Designing a minibinder against ClpS

The target is the ATP-dependent Clp protease adapter protein ClpS, from Oscillatoriales.

Target sequence: MSVETIEKRSTVRKIAPRYRVLLHNDDFNSMEYVVQTLMHTVPSLTQPQAVNIMMEAHTNGLAVVIICAQEHAEFYSETLNNHGLISTIEPDE

Starting binder sequence: MSERERRRRRRALEEAFARLGQRLKARNPRFLEAHAAFFLEGMKLVDGTAEEMEAAARRAAAGYSEADQEEILRLFGEVVEEQRRLQ

Predicted structure:
Amino acid sequence: MSVETIEKRSTVRKIAPRYRVLLHNDDFNSMEYVVQTLMHTVPSLTQPQAVNIMMEAHTNGLAVVIICAQEHAEFYSETLNNHGLISTIEPDE
Amino acid sequence: MSERERRRRRRALEEAFARLGQRLKARNPRFLEAHAAFFLEGMKLVDGTAEEMEAAARRAAAGYSEADQEEILRLFGEVVEEQRRLQ
Repeated sequence: MSVETIEKRSTVRKIAPRYRVLLHNDDFNSMEYVVQTLMHTVPSLTQPQAVNIMMEAHTNGLAVVIICAQEHAEFYSETLNNHGLISTIEPDE
Repeated sequence: MSERERRRRRRALEEAFARLGQRLKARNPRFLEAHAAFFLEGMKLVDGTAEEMEAAARRAAAGYSEADQEEILRLFGEVVEEQRRLQ
């Protein structure tokens, strides 16, 4: 549960919420392992996309992996964490 | 080469690939596929030579037009020179 998500709940929203899957910087795993794990976990990612996501996380501390429905975001994030990466989700908005 | 020294070289190359990737994303996004291939092959060459790194860049460029290959090799030369510096 993210502390940052508690302040903005709107009853006027009429669409299913989408979630950002985030990858955080990782100084423990090789960059190649991170890329391979991203591609295996999120099959829609291409190799250049996975490399870019890994490098954005390295450079900026954080990168968006994919934006999708909540159930998929929870699955992707849990799977990334199970493989030793650091991942969280947050509402896309 | 000691494990600490190898880790230091790896980090330097990772930073060089990241800097190249950021510039390509901004200015030559059509080369990002070559960059990704170059990165994955190049990171296997941490204890290799600048010549081996240049060959990896040339392989990554091989699917492009001759004009684009020339430009890719010029741009990717930044990483080749980093490998040379680390030797």

All structures and binding outcomes here come from computation, and none from measurement.

Q: In the starting design, the binder's Glu14, on helix 1, rests against the target's Met31. What does p.Glu14Ala do?

A: The variant is predicted to bind far worse, so the starting design remains the running best. No reliable bound arrangement emerges. Alanine keeps only a methyl group, which may be too short to reach the methionine.

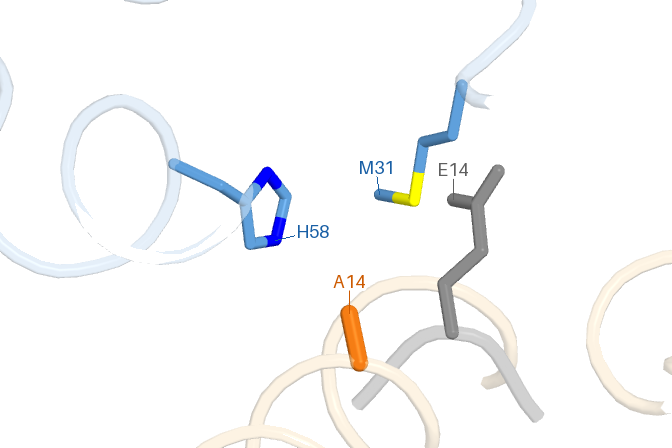
The site of p.Glu14Ala with the target's Met31 and His58, showing the old side chain in gray, the new one in orange and target residues in blue. The close-ups each come from a single predicted structure, whose polar contacts are dashed; the description keeps to bonds found in a majority of the models.

Q: The binder's Phe17, on helix 1, just grazes the target's Met55. How does p.Phe17Tyr compare?

A: Predicted affinity is about the same, and the swap is not kept. Tyrosine grazes Met55 too, and its added hydroxyl seems to find no useful partner.

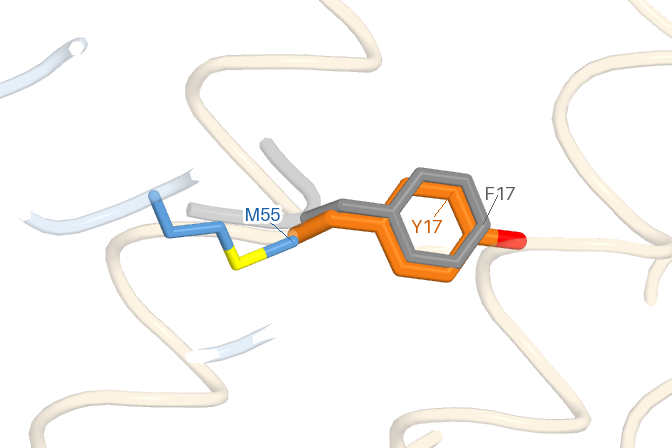
The swap p.Phe17Tyr beside the target's Met55.

Q: On helix 2, the binder's Ala36 lies against the target's Gln47, Pro48 and Val51. What follows from p.Ala36Val?

A: This variant outperforms the starting design in silico and becomes the running best. The binder shifts, leaving Val36 against Pro48 and Val51 but away from Gln47. Elsewhere, the binder's Glu14 gains a hydrogen bond to the backbone of the target's Met31, and its Gln22 meets the target's Thr59. The binder's Leu40 gains the target's Val51 and loses the target's Glu32. Valine's extra nonpolar surface plausibly suits a proline and valine patch, though the repositioning may contribute too.

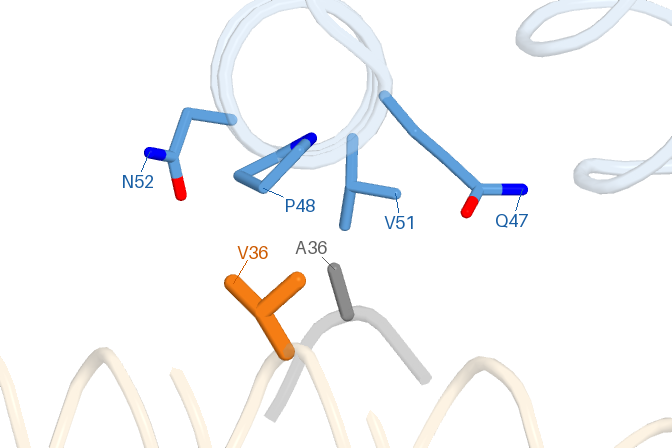
The swap p.Ala36Val with the target's Gln47, Pro48, Val51 and Asn52.

Q: The binder's Val36 now sits on the target's Pro48 and Val51. What happens with p.Val36Phe?

A: Predicted affinity is far lower, and valine stays. The modelling cannot place this binder with confidence. Taken together, alanine, valine and phenylalanine suggest a space with room for a small branched side chain but not an aromatic ring.

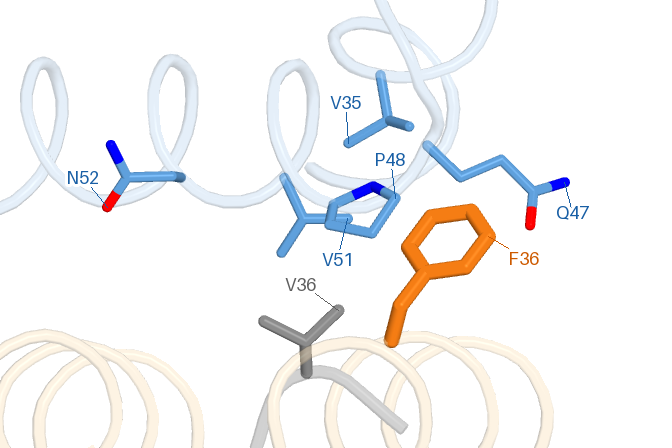
The swap p.Val36Phe with the target's Val35, Gln47, Pro48, Val51 and Asn52.

Q: The binder's Gln22, on helix 1, leans on the target's Thr59. How does p.Gln22Leu fare?

A: It underperforms the running best in silico and is dropped. Leucine still touches Thr59, so the contacts do not explain the decline. A polar amide may simply suit the surroundings of a threonine hydroxyl better.

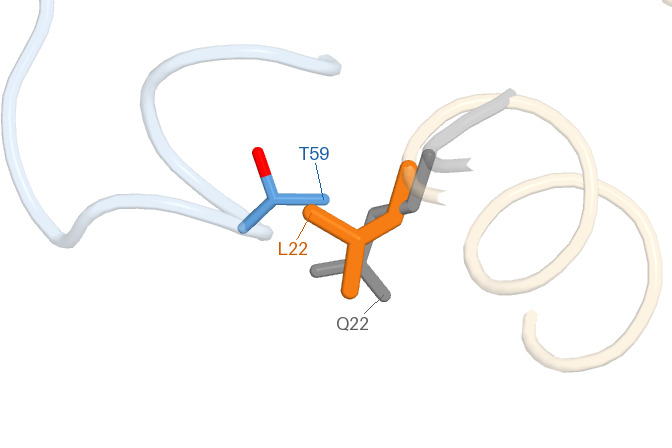
The swap p.Gln22Leu beside the target's Thr59.

Q: In the running best, the binder's Glu14 touches the target's Met31 and hydrogen-bonds to its backbone. What is the effect of p.Glu14Phe?

A: The variant is predicted to bind far worse and is set aside. Its position on the target is uncertain. Phenylalanine often pairs well with methionine, but its ring cannot replace the carboxylate's hydrogen bond and may be too bulky here.

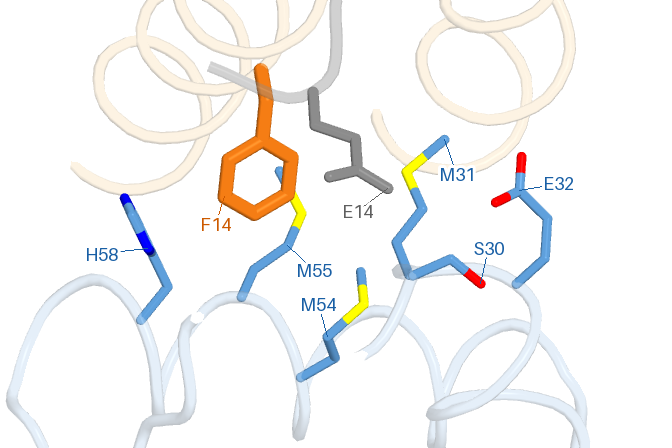
The swap p.Glu14Phe with the target's Ser30, Met31, Glu32, Met54, Met55 and His58.

Q: The binder's Arg27, on helix 1, makes no lasting contact with the target. What comes of reversing its charge with p.Arg27Glu?

A: The variant performs about as well as the running best in silico, and arginine stays. Glutamate makes no lasting contact either, so the position is probably too remote for its charge to matter much.

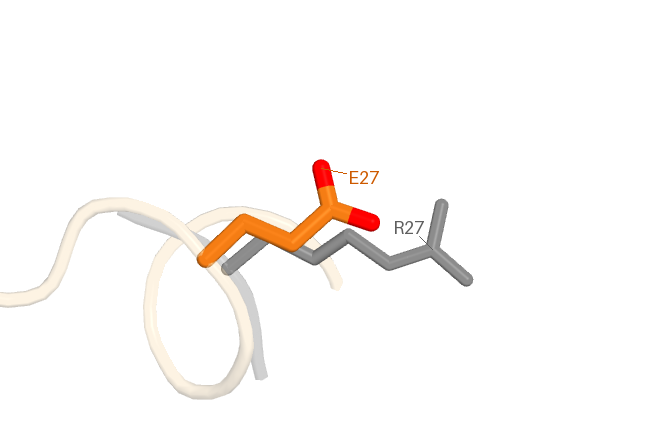
The swap p.Arg27Glu, with no target residue near enough to be drawn.

Q: The binder's Leu32, on helix 2, has no consistent partner on the target. What does p.Leu32Phe change?

A: Predicted affinity is lower, so the running best stands. The new ring reaches the target's Asn52, and the binder's Lys25 gains a hydrogen bond to that same residue. These additions do not account for the loss, although a nonpolar ring may be a poor neighbor for an amide. More contacts need not mean a better design.

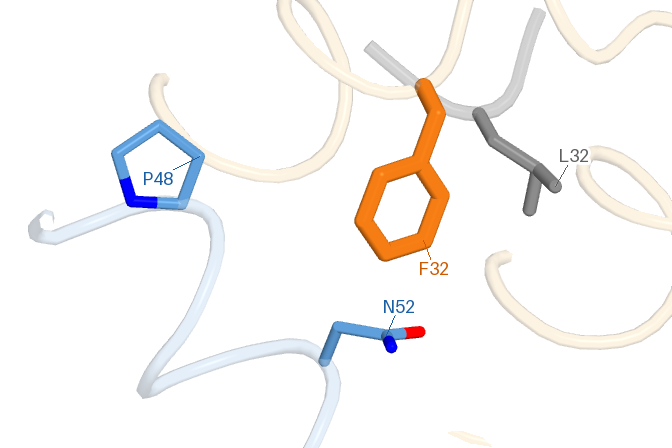
The swap p.Leu32Phe with the target's Pro48 and Asn52.

Q: The binder's Arg11, on helix 1, forms a salt bridge with the target's Asp27. Where does p.Arg11Lys leave the design?

A: It is predicted to bind about equally well, and the swap is not carried forward. Lysine hydrogen-bonds to the backbone of Asp27 in place of the salt bridge. Either long, positive side chain seems able to serve beside this loop.

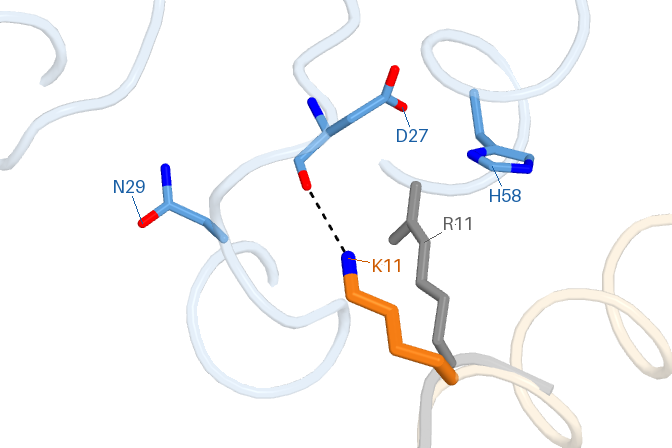
The swap p.Arg11Lys with the target's Asp27, Asn29 and His58.

Q: The binder's Glu14 engages the target's Met31 through both packing and a bond to its backbone. What happens when p.Glu14Asp keeps the charge and removes a methylene?

A: The variant underperforms by a wide margin in silico, and glutamate is retained. Asp14 preserves both interactions with Met31, while the binder's Arg10 gains a salt bridge to the target's Glu32 and the binder's Met43 settles against that glutamate. The contacts therefore leave the result unexplained. The shorter side chain may reach Met31 only with strain, and aspartate is also less favorable in a helix.

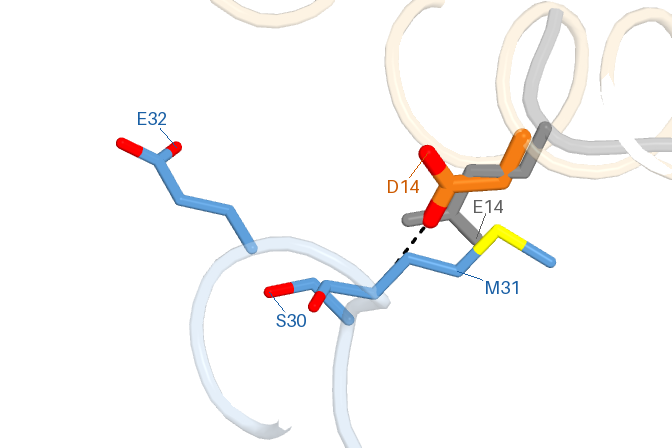
The swap p.Glu14Asp with the target's Ser30, Met31 and Glu32.

Q: With the binder's Glu14 still touching the target's Met31 and bonded to its backbone, how does p.Glu14Val compare?

A: Predicted affinity is far lower, and the swap is discarded. No dependable model of the complex results. Since alanine, phenylalanine, aspartate and valine all fall well short, the site appears to need glutamate's combination of reach, slim shape and hydrogen-bonding tip.

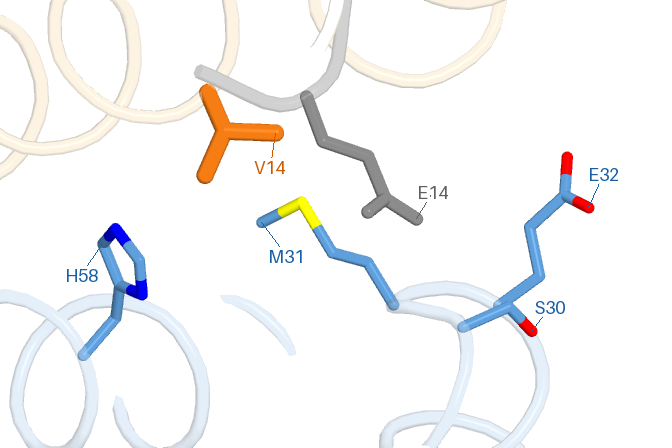
The swap p.Glu14Val with the target's Ser30, Met31, Glu32 and His58.

Q: On helix 2, the binder's Leu40 nestles against the target's Gln47 and Val51. What is the result of p.Leu40Ala?

A: This variant is predicted to bind far worse, so leucine stays. Alanine only brushes Gln47 and no longer reaches Val51. Trimming the side chain probably leaves a gap where leucine buried nonpolar surface.

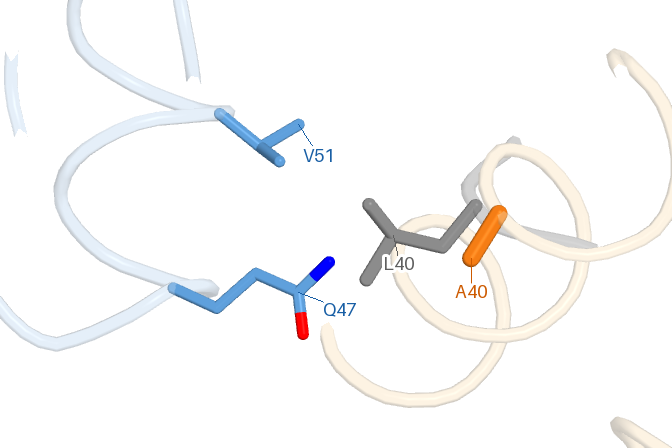
The swap p.Leu40Ala with the target's Gln47 and Val51.

Q: The binder's His35, on helix 2, lies against the target's Met55. How does the design respond to p.His35Asp?

A: It greatly underperforms the running best in silico and is not kept. The prediction settles on no clear way of docking it. Histidine offers methionine a flat ring, whereas aspartate is shorter and would probably bring a water-seeking charge up against a nonpolar side chain.

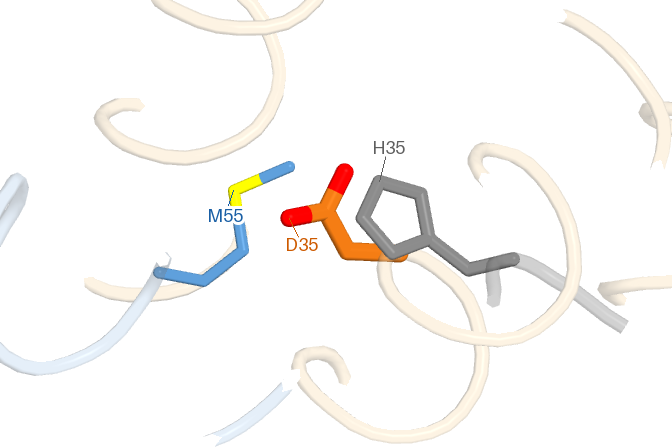
The swap p.His35Asp beside the target's Met55.

Q: The binder's Gly21, on helix 1, has no side chain and no regular contact with the target. What does p.Gly21Tyr do?

A: Predicted affinity is higher, and this variant, which also carries Val36, becomes the running best. Tyr21 lies across the target's Met55, Glu56 and Thr59 and hydrogen-bonds to Glu56. The ring likely fills space that glycine left empty, with the hydroxyl suiting the polar part of the patch. Replacing a flexible glycine may also steady the helix.

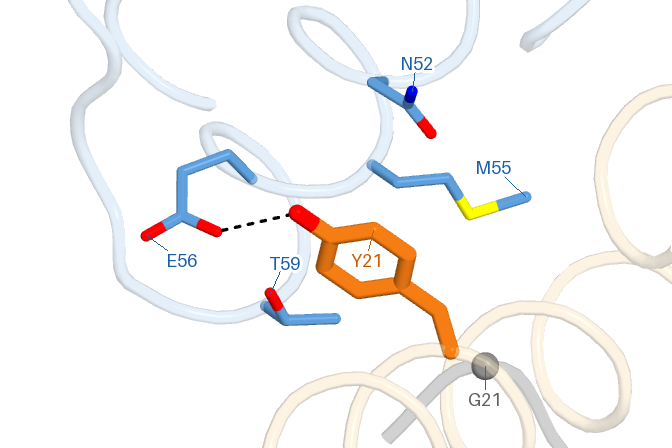
The swap p.Gly21Tyr with the target's Asn52, Met55, Glu56 and Thr59.

Q: The binder's Tyr21 covers the target's Met55, Glu56 and Thr59, with a hydrogen bond to Glu56. What follows from p.Tyr21Lys?

A: The variant is predicted to bind far worse, and tyrosine remains. Where this binder would sit is unclear. Lysine could in principle pair with Glu56, but it lacks the broad ring and may carry its charge too close to Met55. Neither glycine nor lysine matches tyrosine, which suggests that the shape of the side chain matters.

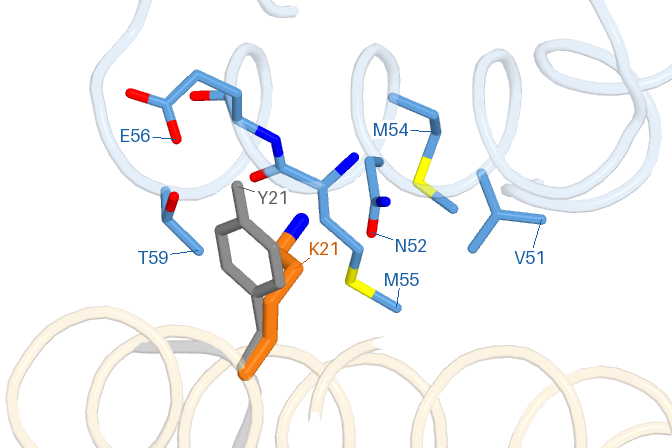
The swap p.Tyr21Lys, laid onto the earlier design's pose, with the target's Val51, Asn52, Met54, Met55, Glu56 and Thr59.

Q: The binder's Glu15, on helix 1, hydrogen-bonds to the target's His58. How does p.Glu15Arg fare?

A: Predicted affinity is essentially unchanged, so the running best is left alone. Arginine keeps no stable contact with the target. The lost hydrogen bond evidently contributes little, perhaps because water can satisfy both partners.

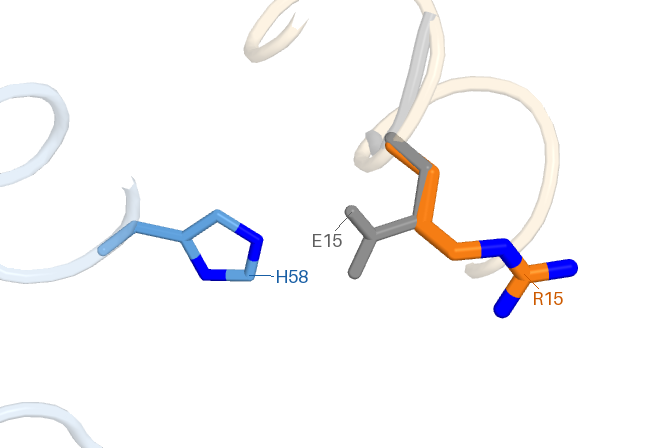
The swap p.Glu15Arg beside the target's His58.

Q: The binder's Ala18, on helix 1, lightly touches the target's Met31, Met55, His58 and Thr59. What is the effect of p.Ala18Tyr?

A: In silico, this variant underperforms heavily, and alanine is kept. Tyr18 presses against His58 and Thr59 and hydrogen-bonds to the backbone of His58. However, the binder's Glu15 loses its bond to the target's His58, its Tyr21 stops packing against the target's Glu56, and its Gln22 leaves the target's Thr59. The large ring probably props helix 1 away from a surface it already fits closely.

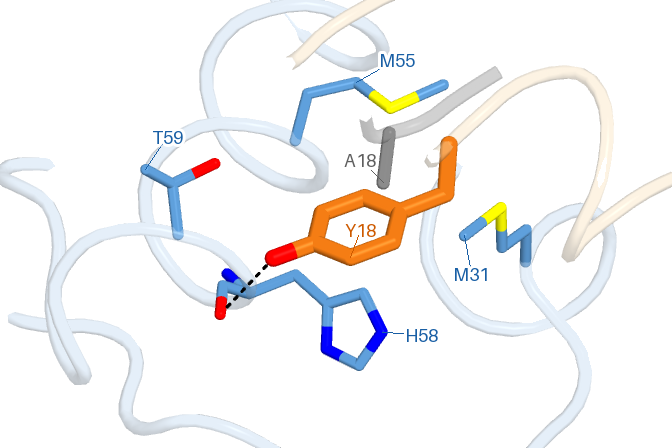
The swap p.Ala18Tyr with the target's Met31, Met55, His58 and Thr59.

The best design overall carries p.Ala36Val and p.Gly21Tyr. It is predicted to bind far better than the starting design, and its interface is modelled with confidence.

Final binder sequence: MSERERRRRRRALEEAFARLYQRLKARNPRFLEAHVAFFLEGMKLVDGTAEEMEAAARRAAAGYSEADQEEILRLFGEVVEEQRRLQ

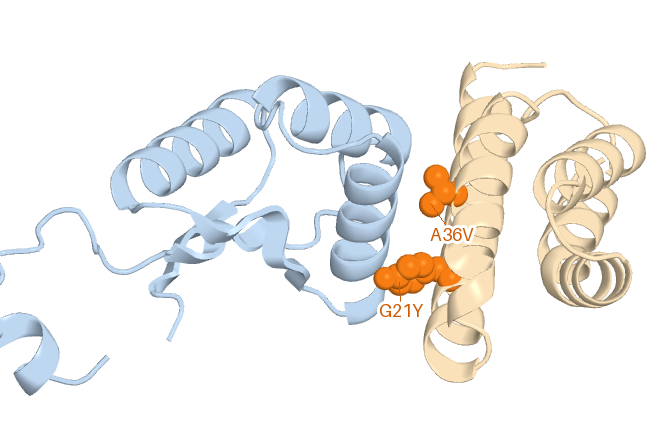
The whole final complex, with the target in pale blue, the binder in pale orange and the side chains that differ from the start as orange spheres.

For this target, the predictions favor a binder that covers a nonpolar patch formed by the target's Met31, Pro48, Val51, Met54 and Met55 and meets the polar residues around it. On the binder's helix 2, that means a small branched valine at 36, the reach of leucine at 40 and histidine's ring at 35. The binder's Phe39 touches the target's Met31, Val51, Met54 and Met55, but no variant tests its contribution.

On the binder's helix 1, the predictions favor glutamate at 14, bonded to the backbone of the target's Met31, and tyrosine at 21, spread over the target's Met55, Glu56 and Thr59. They also prefer a small residue at 18 and glutamine over leucine at 22. The binder's Lys25 forms a salt bridge with the target's Glu56, though it too is untested. Binder positions 11, 15, 17 and 27 tolerate the swaps tried.

The predictions argue against large rings at binder positions 14, 18, 32 and 36, against shortening 14 or 40, and against lysine at 21 or aspartate at 35, both beside the target's Met55. Added bulk appears to pay only where there is room for it and its chemistry matches the surface it meets.